# Side-chain swaps in a nanobody directed at a ParE-like toxin

The target was a bacterial ParE-like toxin domain-containing protein.

Target sequence: MRHFASPSYWECYERLPENIRNIANKNFKLLKTNPSLPSLHLKKVKRYYSVRIGMKYRALGIGIKEGILWFWIGTHSEYDKIISQIG

Starting nanobody, numbered sequentially along the chain: QVQLQESGGGLVQAGGSLRLSCAASGSKISSYAAGWYRQAPGKEREFVAGIDILGYTAYADSVKGRFTISRDNAKNTVYLQMNSLKPEDTAVYYCAVAPPLFGPRALRRRENYQYWGQGTQVTVSS

Computed backbone of the complex, before any changes:
Amino acid sequence: MRHFASPSYWECYERLPENIRNIANKNFKLLKTNPSLPSLHLKKVKRYYSVRIGMKYRALGIGIKEGILWFWIGTHSEYDKIISQIG
Amino acid sequence: QVQLQESGGGLVQAGGSLRLSCAASGSKISSYAAGWYRQAPGKEREFVAGIDILGYTAYADSVKGRFTISRDNAKNTVYLQMNSLKPEDTAVYYCAVAPPLFGPRALRRRENYQYWGQGTQVTVSS
């Protein structure tokens, strides 16, 4: 399974604290090599995929023919708001 | 899938106000980013305003402080409140929606919007 990040994802990424950006980079490497790793919490929520980025952050992606296209990263509270609206 | 119908356009004097509505059917508007574009005669369609799922907004410089985009998910409708209208605002206004987009650069890109309304005419007389 391949993983891609959209321009929308990178806009969100730019707004993150540096330490969170570092965790996101590490977790994306782990997604490519060991997606079942429990600390990632890779799961399907409705039509979307989510992963944990540290304790307080999440990322969202959508399934495409080639794999998963990640389109957002942000706080857990923002994640809850998005999921409540797109689900 | 998503069908969009704009309303609320018309003739208004300079300095006046209009509120445009964009009613969606076929899907919940809450699942989409939404935007307003406008096209004056002889010009390309240009970005006016956009709103993402989280409620963050972006505006063209020419309308900042005068126009406000909003949405009402319960009514499945996107709005554009237009105040202090100028003759230069005369155009056909189009509502559009896109799969989840975030950030002002993504909201401004016309190519990201997949579903478009038919347009509503706004004419501002002096």

All structures and binding outcomes described here were predicted computationally, not measured.

## Phe102 to Trp

The first mutant swapped Phe102 to Trp in the nanobody's CDR3. Of the two, parent and mutant, the parent was predicted to be by far the better binder. Phe102 had packed against the target's Cys12, Phe71, Trp72 and Ile82, with a backbone hydrogen bond to Ser8. The mutant could not be placed reliably, perhaps because the larger indole did not fit this hydrophobic pocket.

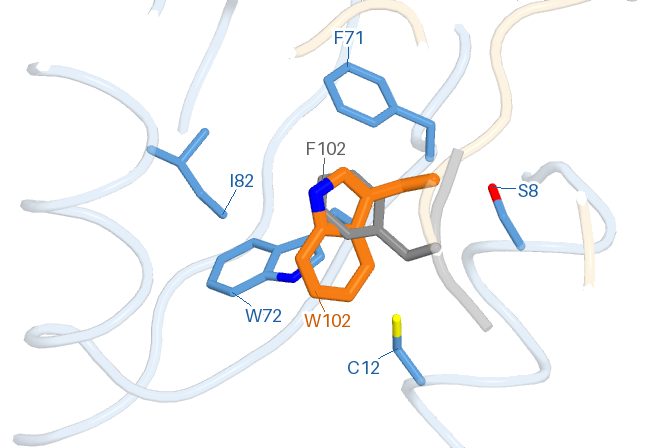
Phe102 to Trp beside Ser8, Cys12, Phe71, Trp72 and Ile82, with the old side chain gray, the new one orange and target residues blue. Each close-up shows one of several predicted models, with close polar atoms joined by dashes; the text follows the consensus of the predictions, so the two can differ.

## Phe102 to Leu

With Phe102 swapped to Leu, the nanobody was expected to bind much less strongly. Again, no dependable binding arrangement emerged. Leucine is hydrophobic but smaller and not aromatic, so greasiness alone appeared insufficient for this pocket.

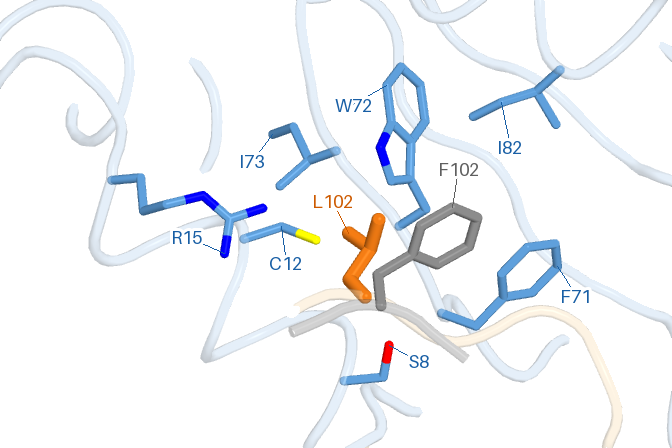
Phe102 to Leu, overlaid on the parent's pose, near the target's Cys12, Phe71, Trp72 and Ile82.

## Phe102 to Tyr

Modeling suggested that, upon swapping Phe102 to Tyr, the nanobody roughly retained its affinity, and the parent was kept. Tyrosine preserved the bond to the target's Ser8 and the packing on Trp72 and Ile82, but left Cys12 and Phe71 as the pose shifted. In CDR2, Ile53 moved from the target's Gln85 to Ile62 and Phe71, while Leu54 exchanged Glu78 for Tyr48. A six-membered aromatic ring thus seemed to suit the pocket, with the hydroxyl accommodated by rearrangement.

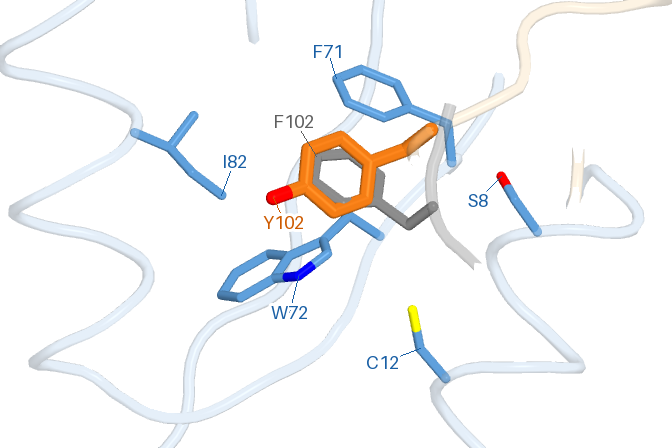
Phe102 to Tyr with the target's Ser8, Cys12, Phe71, Trp72 and Ile82.

## Leu54 to His

Between the parent and the Leu54 to His mutant, the prediction heavily favored the parent. Leu54 had rested on the target's helical Glu78, Lys81 and Ile82, its backbone hydrogen-bonded to Lys81. Histidine left the binding mode uncertain. A polar, flat ring was probably a poor substitute against isoleucine and the aliphatic stems of two charged side chains.

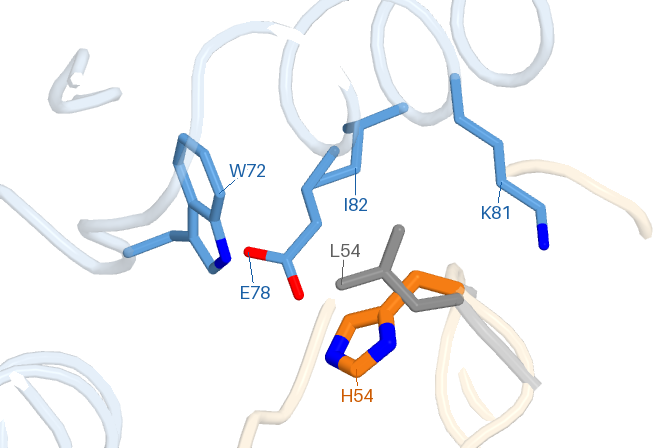
Leu54 to His, overlaid on the parent's pose, near the target's Trp72, Glu78, Lys81 and Ile82.

## Ile53 to Leu

Swapping Ile53 to Leu was predicted to make the nanobody bind more strongly, and this mutant became the parent. Leucine kept the backbone hydrogen bond to the target's Gln85 but no longer packed against that residue. The contacts did not explain the gain.

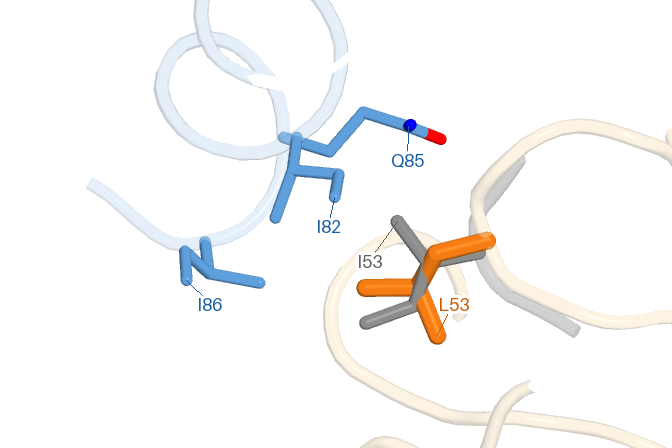
Ile53 to Leu beside the target's Ile82, Gln85 and Ile86.

## Pro104 to Lys

After the swap of Pro104 to Lys in CDR3, modeled affinity stayed about level, and proline was retained. Proline had only grazed the target's Glu11 and Arg15. Lysine made a backbone hydrogen bond to Glu11 but no salt bridge, so its charge apparently went unused.

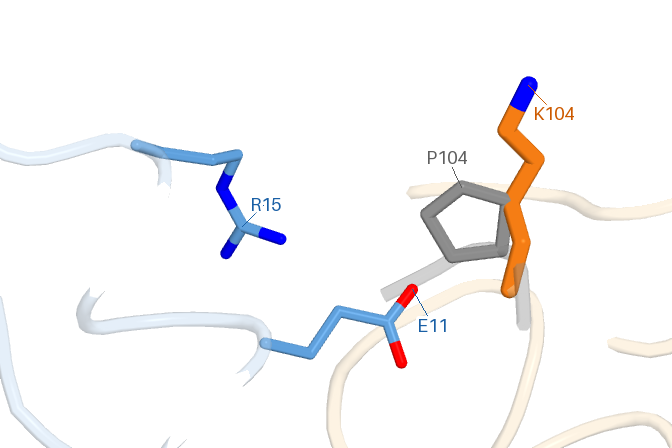
Pro104 to Lys near the target's Glu11 and Arg15.

## Tyr56 to Arg

Compared with the parent, the Tyr56 to Arg mutant was the better predicted binder, and it was carried forward. Tyr56, in CDR2, had hydrogen-bonded to the target's Glu78 in the starting design but hardly reached it in this parent. Arginine formed a salt bridge there, which plausibly outweighed the repulsion from the target's nearby Arg15.

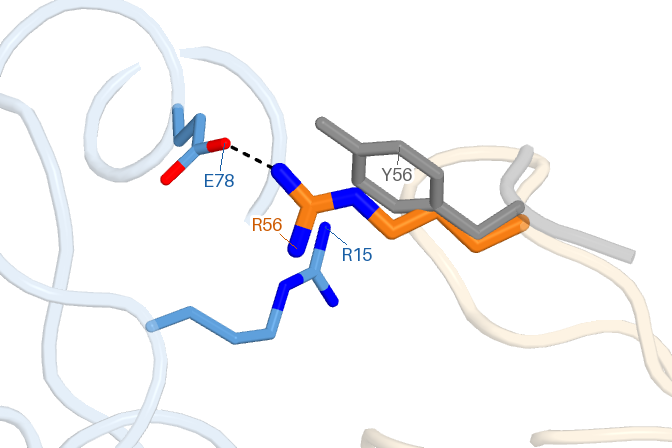
Tyr56 to Arg with the target's Arg15 and Glu78.

## Leu54 to Tyr and Phe102 to Trp

With both Leu54 to Tyr and Phe102 to Trp, the nanobody was expected to bind far less strongly. Two residues that had packed on the target's Ile82 were enlarged at once, and no reliable complex resulted. Since Trp102 alone had been similarly damaging, the effect of Tyr54 could not be judged.

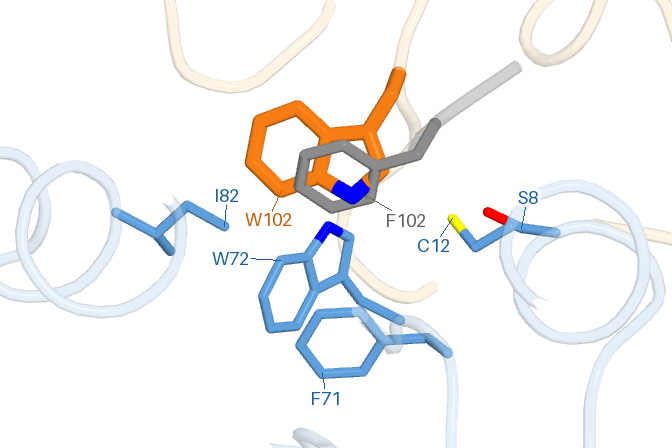
Phe102 to Trp in the double mutant, with the target's Ser8, Cys12, Phe71, Trp72 and Ile82.

## Pro100 to Leu and Ala106 to Thr

Modeling suggested that the nanobody gained affinity upon swapping Pro100 to Leu and Ala106 to Thr, and both CDR3 changes entered the parent. Proline had packed on the target's Phe71, whereas leucine also reached Ile62, covering more of the hydrophobic strand surface. Threonine gave up alanine's packing on the target's Ser8, kept its backbone hydrogen bond to Glu11 and added a side-chain bond to that glutamate. The nanobody's Phe102 also gained packing on Ser8. Either swap, or both, could have been responsible.

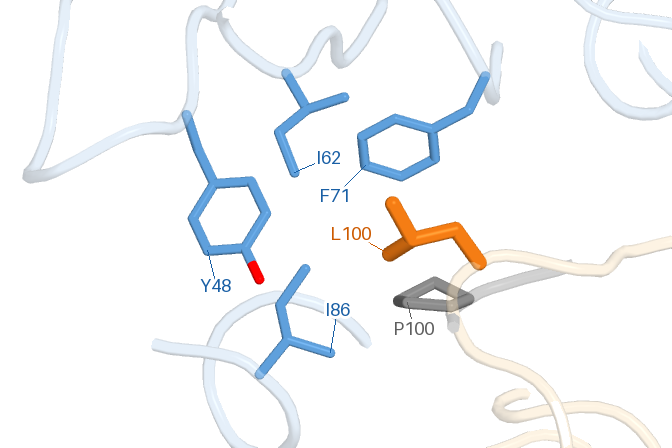
Pro100 to Leu with the target's Tyr48, Ile62, Phe71 and Ile86.

## Ser30 to Tyr and Leu100 to Val

Of the parent and a mutant combining Ser30 to Tyr with Leu100 to Val, the parent was much the better binder in the prediction. In CDR1, tyrosine turned a marginal contact with the target's Gln85 into packing and a backbone hydrogen bond. The shorter valine kept the target's Phe71 and made a backbone bond to Ser8, but lost Ile62. The nanobody's Thr106 gained packing on Pro7 and lost its side-chain bond to Glu11. These losses may have outweighed the new contacts, although neither swap was isolated.

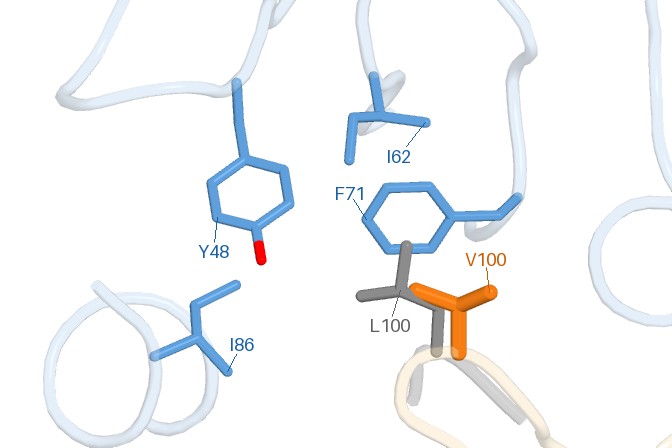
Leu100 to Val with the target's Tyr48, Ile62, Phe71 and Ile86.

## Leu101 to Ile and Thr106 to Trp

When Leu101 to Ile was paired with Thr106 to Trp, the nanobody was predicted to bind much less strongly. Residue 101 merely brushed the target's Ser8 in both forms. Tryptophan packed on the target's Pro7 and Glu11 and still hydrogen-bonded to Glu11, but the backbone bond disappeared, as did Phe102's packing on Ser8. Bulk at 106 may have displaced the loop, though a contribution from Ile101 could not be excluded.

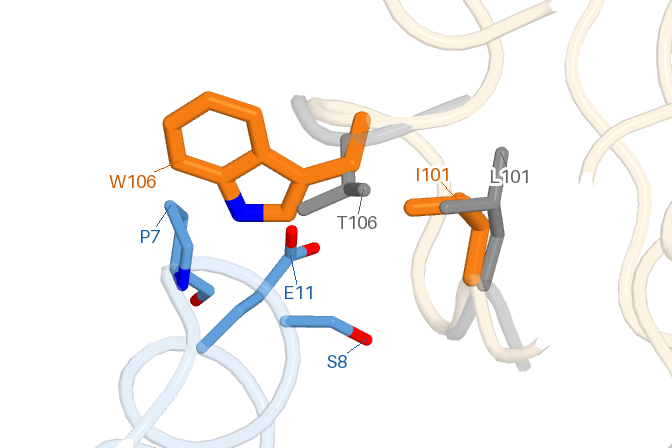
Thr106 to Trp and Leu101 to Ile beside the target's Pro7, Ser8 and Glu11.

## Leu101 to Thr

Upon swapping Leu101 to Thr, the nanobody gained modeled affinity, and the mutant replaced the parent. Threonine, like leucine, scarcely met the target's Ser8. Elsewhere, the nanobody's Thr106 gained packing on Ser8 and its Arg109 on Pro7, while Phe102 lost its packing on Ser8. The benefit was probably indirect, through the way CDR3 settled against this helix.

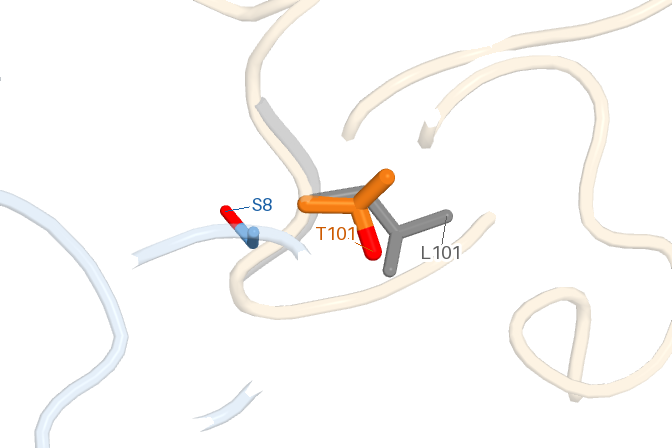
Leu101 to Thr near the target's Ser8.

## Arg109 to Ile

Neither the parent nor the Arg109 to Ile mutant was clearly the better predicted binder, so arginine stayed. Arginine had packed on the target's Pro7, which isoleucine touched only lightly. That contact therefore seemed to contribute little.

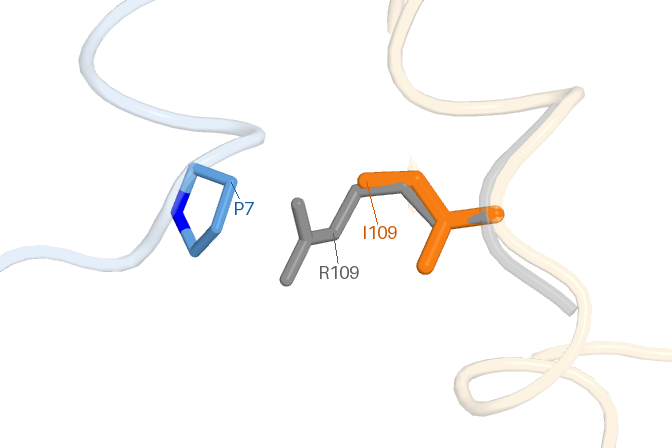
Arg109 to Ile near the target's Pro7.

## Thr106 to Ile

With Thr106 swapped to Ile, the nanobody was expected to bind less strongly. Isoleucine packed on the target's Pro7, Ser8 and Glu11, and the nanobody's Arg105 gained a salt bridge to Glu11, but both of threonine's hydrogen bonds to that glutamate were lost. This single swap suggested that a small hydrogen-bonding residue was worth more here than extra packing.

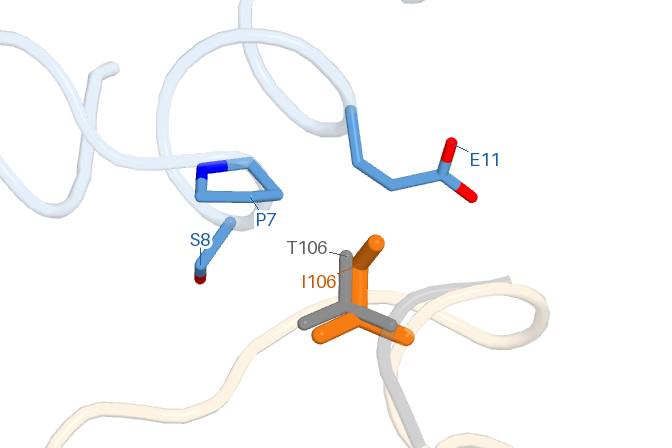
Thr106 to Ile with the target's Pro7, Ser8 and Glu11.

## Tyr32 to Leu and Arg105 to Gly

Modeling suggested that the nanobody lost affinity upon swapping Tyr32 to Leu and Arg105 to Gly. Residue 32, in CDR1, made no persistent target contact in either form. Glycine kept the backbone bond to the target's Glu11 but gave up arginine's packing there and its salt bridge to Glu14. The nanobody's Ser31 traded a hydrogen bond to the Gln85 backbone for packing on Ile86, and Thr106 gained packing on Pro7. Losing arginine was the more direct explanation, but Leu32 could have acted indirectly.

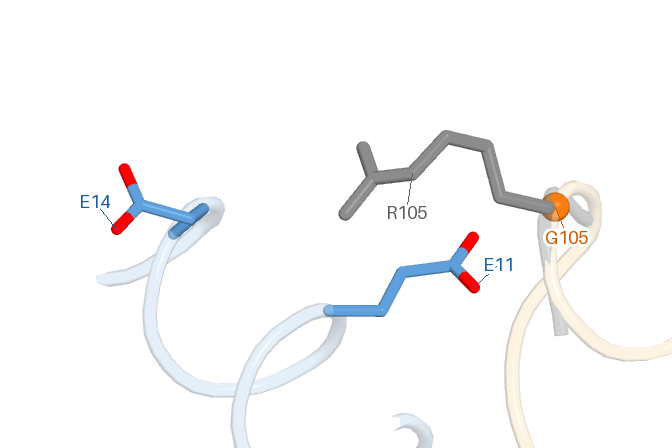
Arg105 to Gly with the target's Glu11 and Glu14.

## Phe102 to Leu in a later parent

Set against the current parent, the Phe102 to Leu mutant was predicted to be by far the weaker binder. This time a pose was obtained. Leucine kept the backbone bond to the target's Ser8 and the packing on Phe71 and Trp72, but lost Ile82, suggesting that it was too small to span the pocket.

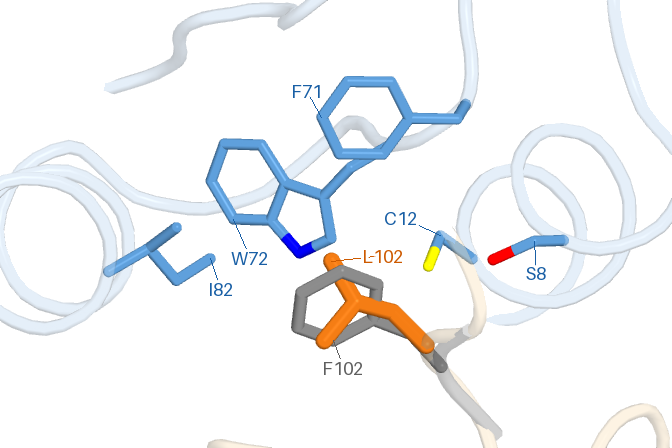
Phe102 to Leu with the target's Ser8, Cys12, Phe71, Trp72 and Ile82.

## Leu54 to Phe and Leu100 to Gln

Carrying both Leu54 to Phe and Leu100 to Gln, the nanobody was expected to bind much less strongly. Leu54 had packed on the target's Glu78, Lys81 and Ile82, and Leu100 on Ile62 and Phe71. The mutant had no well-defined position on the target. A bulkier ring at the first site, a polar amide at the second, or both might have been the cause.

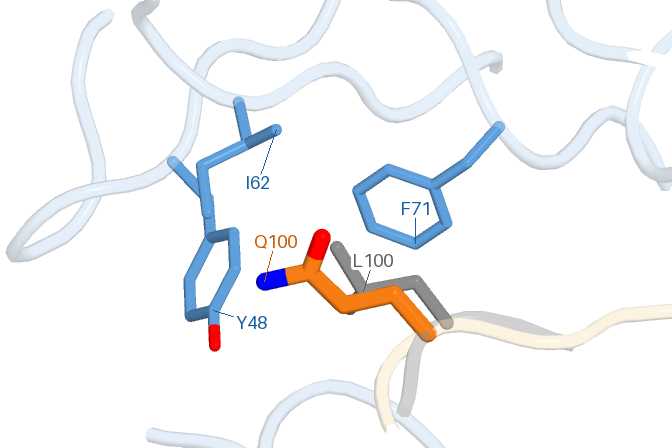
Leu100 to Gln, overlaid on the parent's pose, near the target's Tyr48, Ile62 and Phe71.

## The resulting design

The best design carried Ile53 to Leu, Tyr56 to Arg, Pro100 to Leu, Leu101 to Thr and Ala106 to Thr. It was predicted to bind far better than the starting nanobody, with a confidently modeled interface.

Final sequence: QVQLQESGGGLVQAGGSLRLSCAASGSKISSYAAGWYRQAPGKEREFVAGIDLLGRTAYADSVKGRFTISRDNAKNTVYLQMNSLKPEDTAVYYCAVAPLTFGPRTLRRRENYQYWGQGTQVTVSS

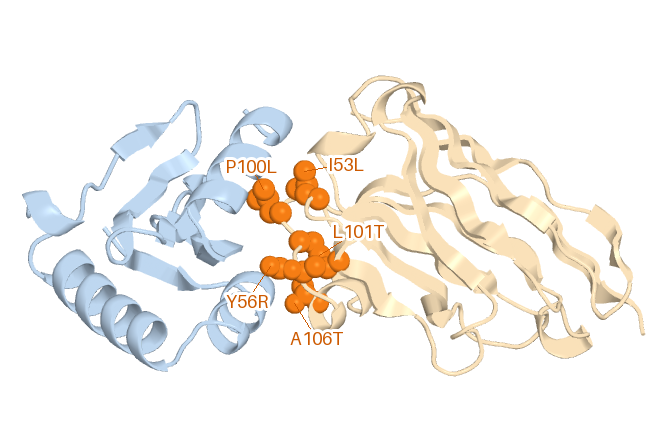
The whole final complex, with the target pale blue, the nanobody pale orange and side chains differing from the start as orange spheres.

## What the target wanted from a binder

The predictions favored a closely fitted hydrophobic core. At its center, the nanobody's Phe102 joined the target's strand residues Phe71 and Trp72 to the helical Ile82, and only tyrosine proved a comparable substitute. Leu54 covered the target's Glu78, Lys81 and Ile82, while Leu100 covered Ile62 and Phe71.

Around this core, they favored polar partners for the target's glutamates: a small hydroxyl-bearing residue at 106 for Glu11, and probably arginine at 105 for Glu14. Arginine at 56 was also preferred, although its salt bridge to Glu78 was not among the final model's contacts. Leu53 and Thr101 helped without evident new contacts of their own, and positions 104 and 109 each tolerated the one swap tried.

The predictions argued against leucine or tryptophan at 102, histidine at 54 and isoleucine at 106. Larger aromatics at 54, shorter or polar residues at 100, tryptophan at 106 and glycine at 105 also looked best avoided, though these were tested only alongside other swaps.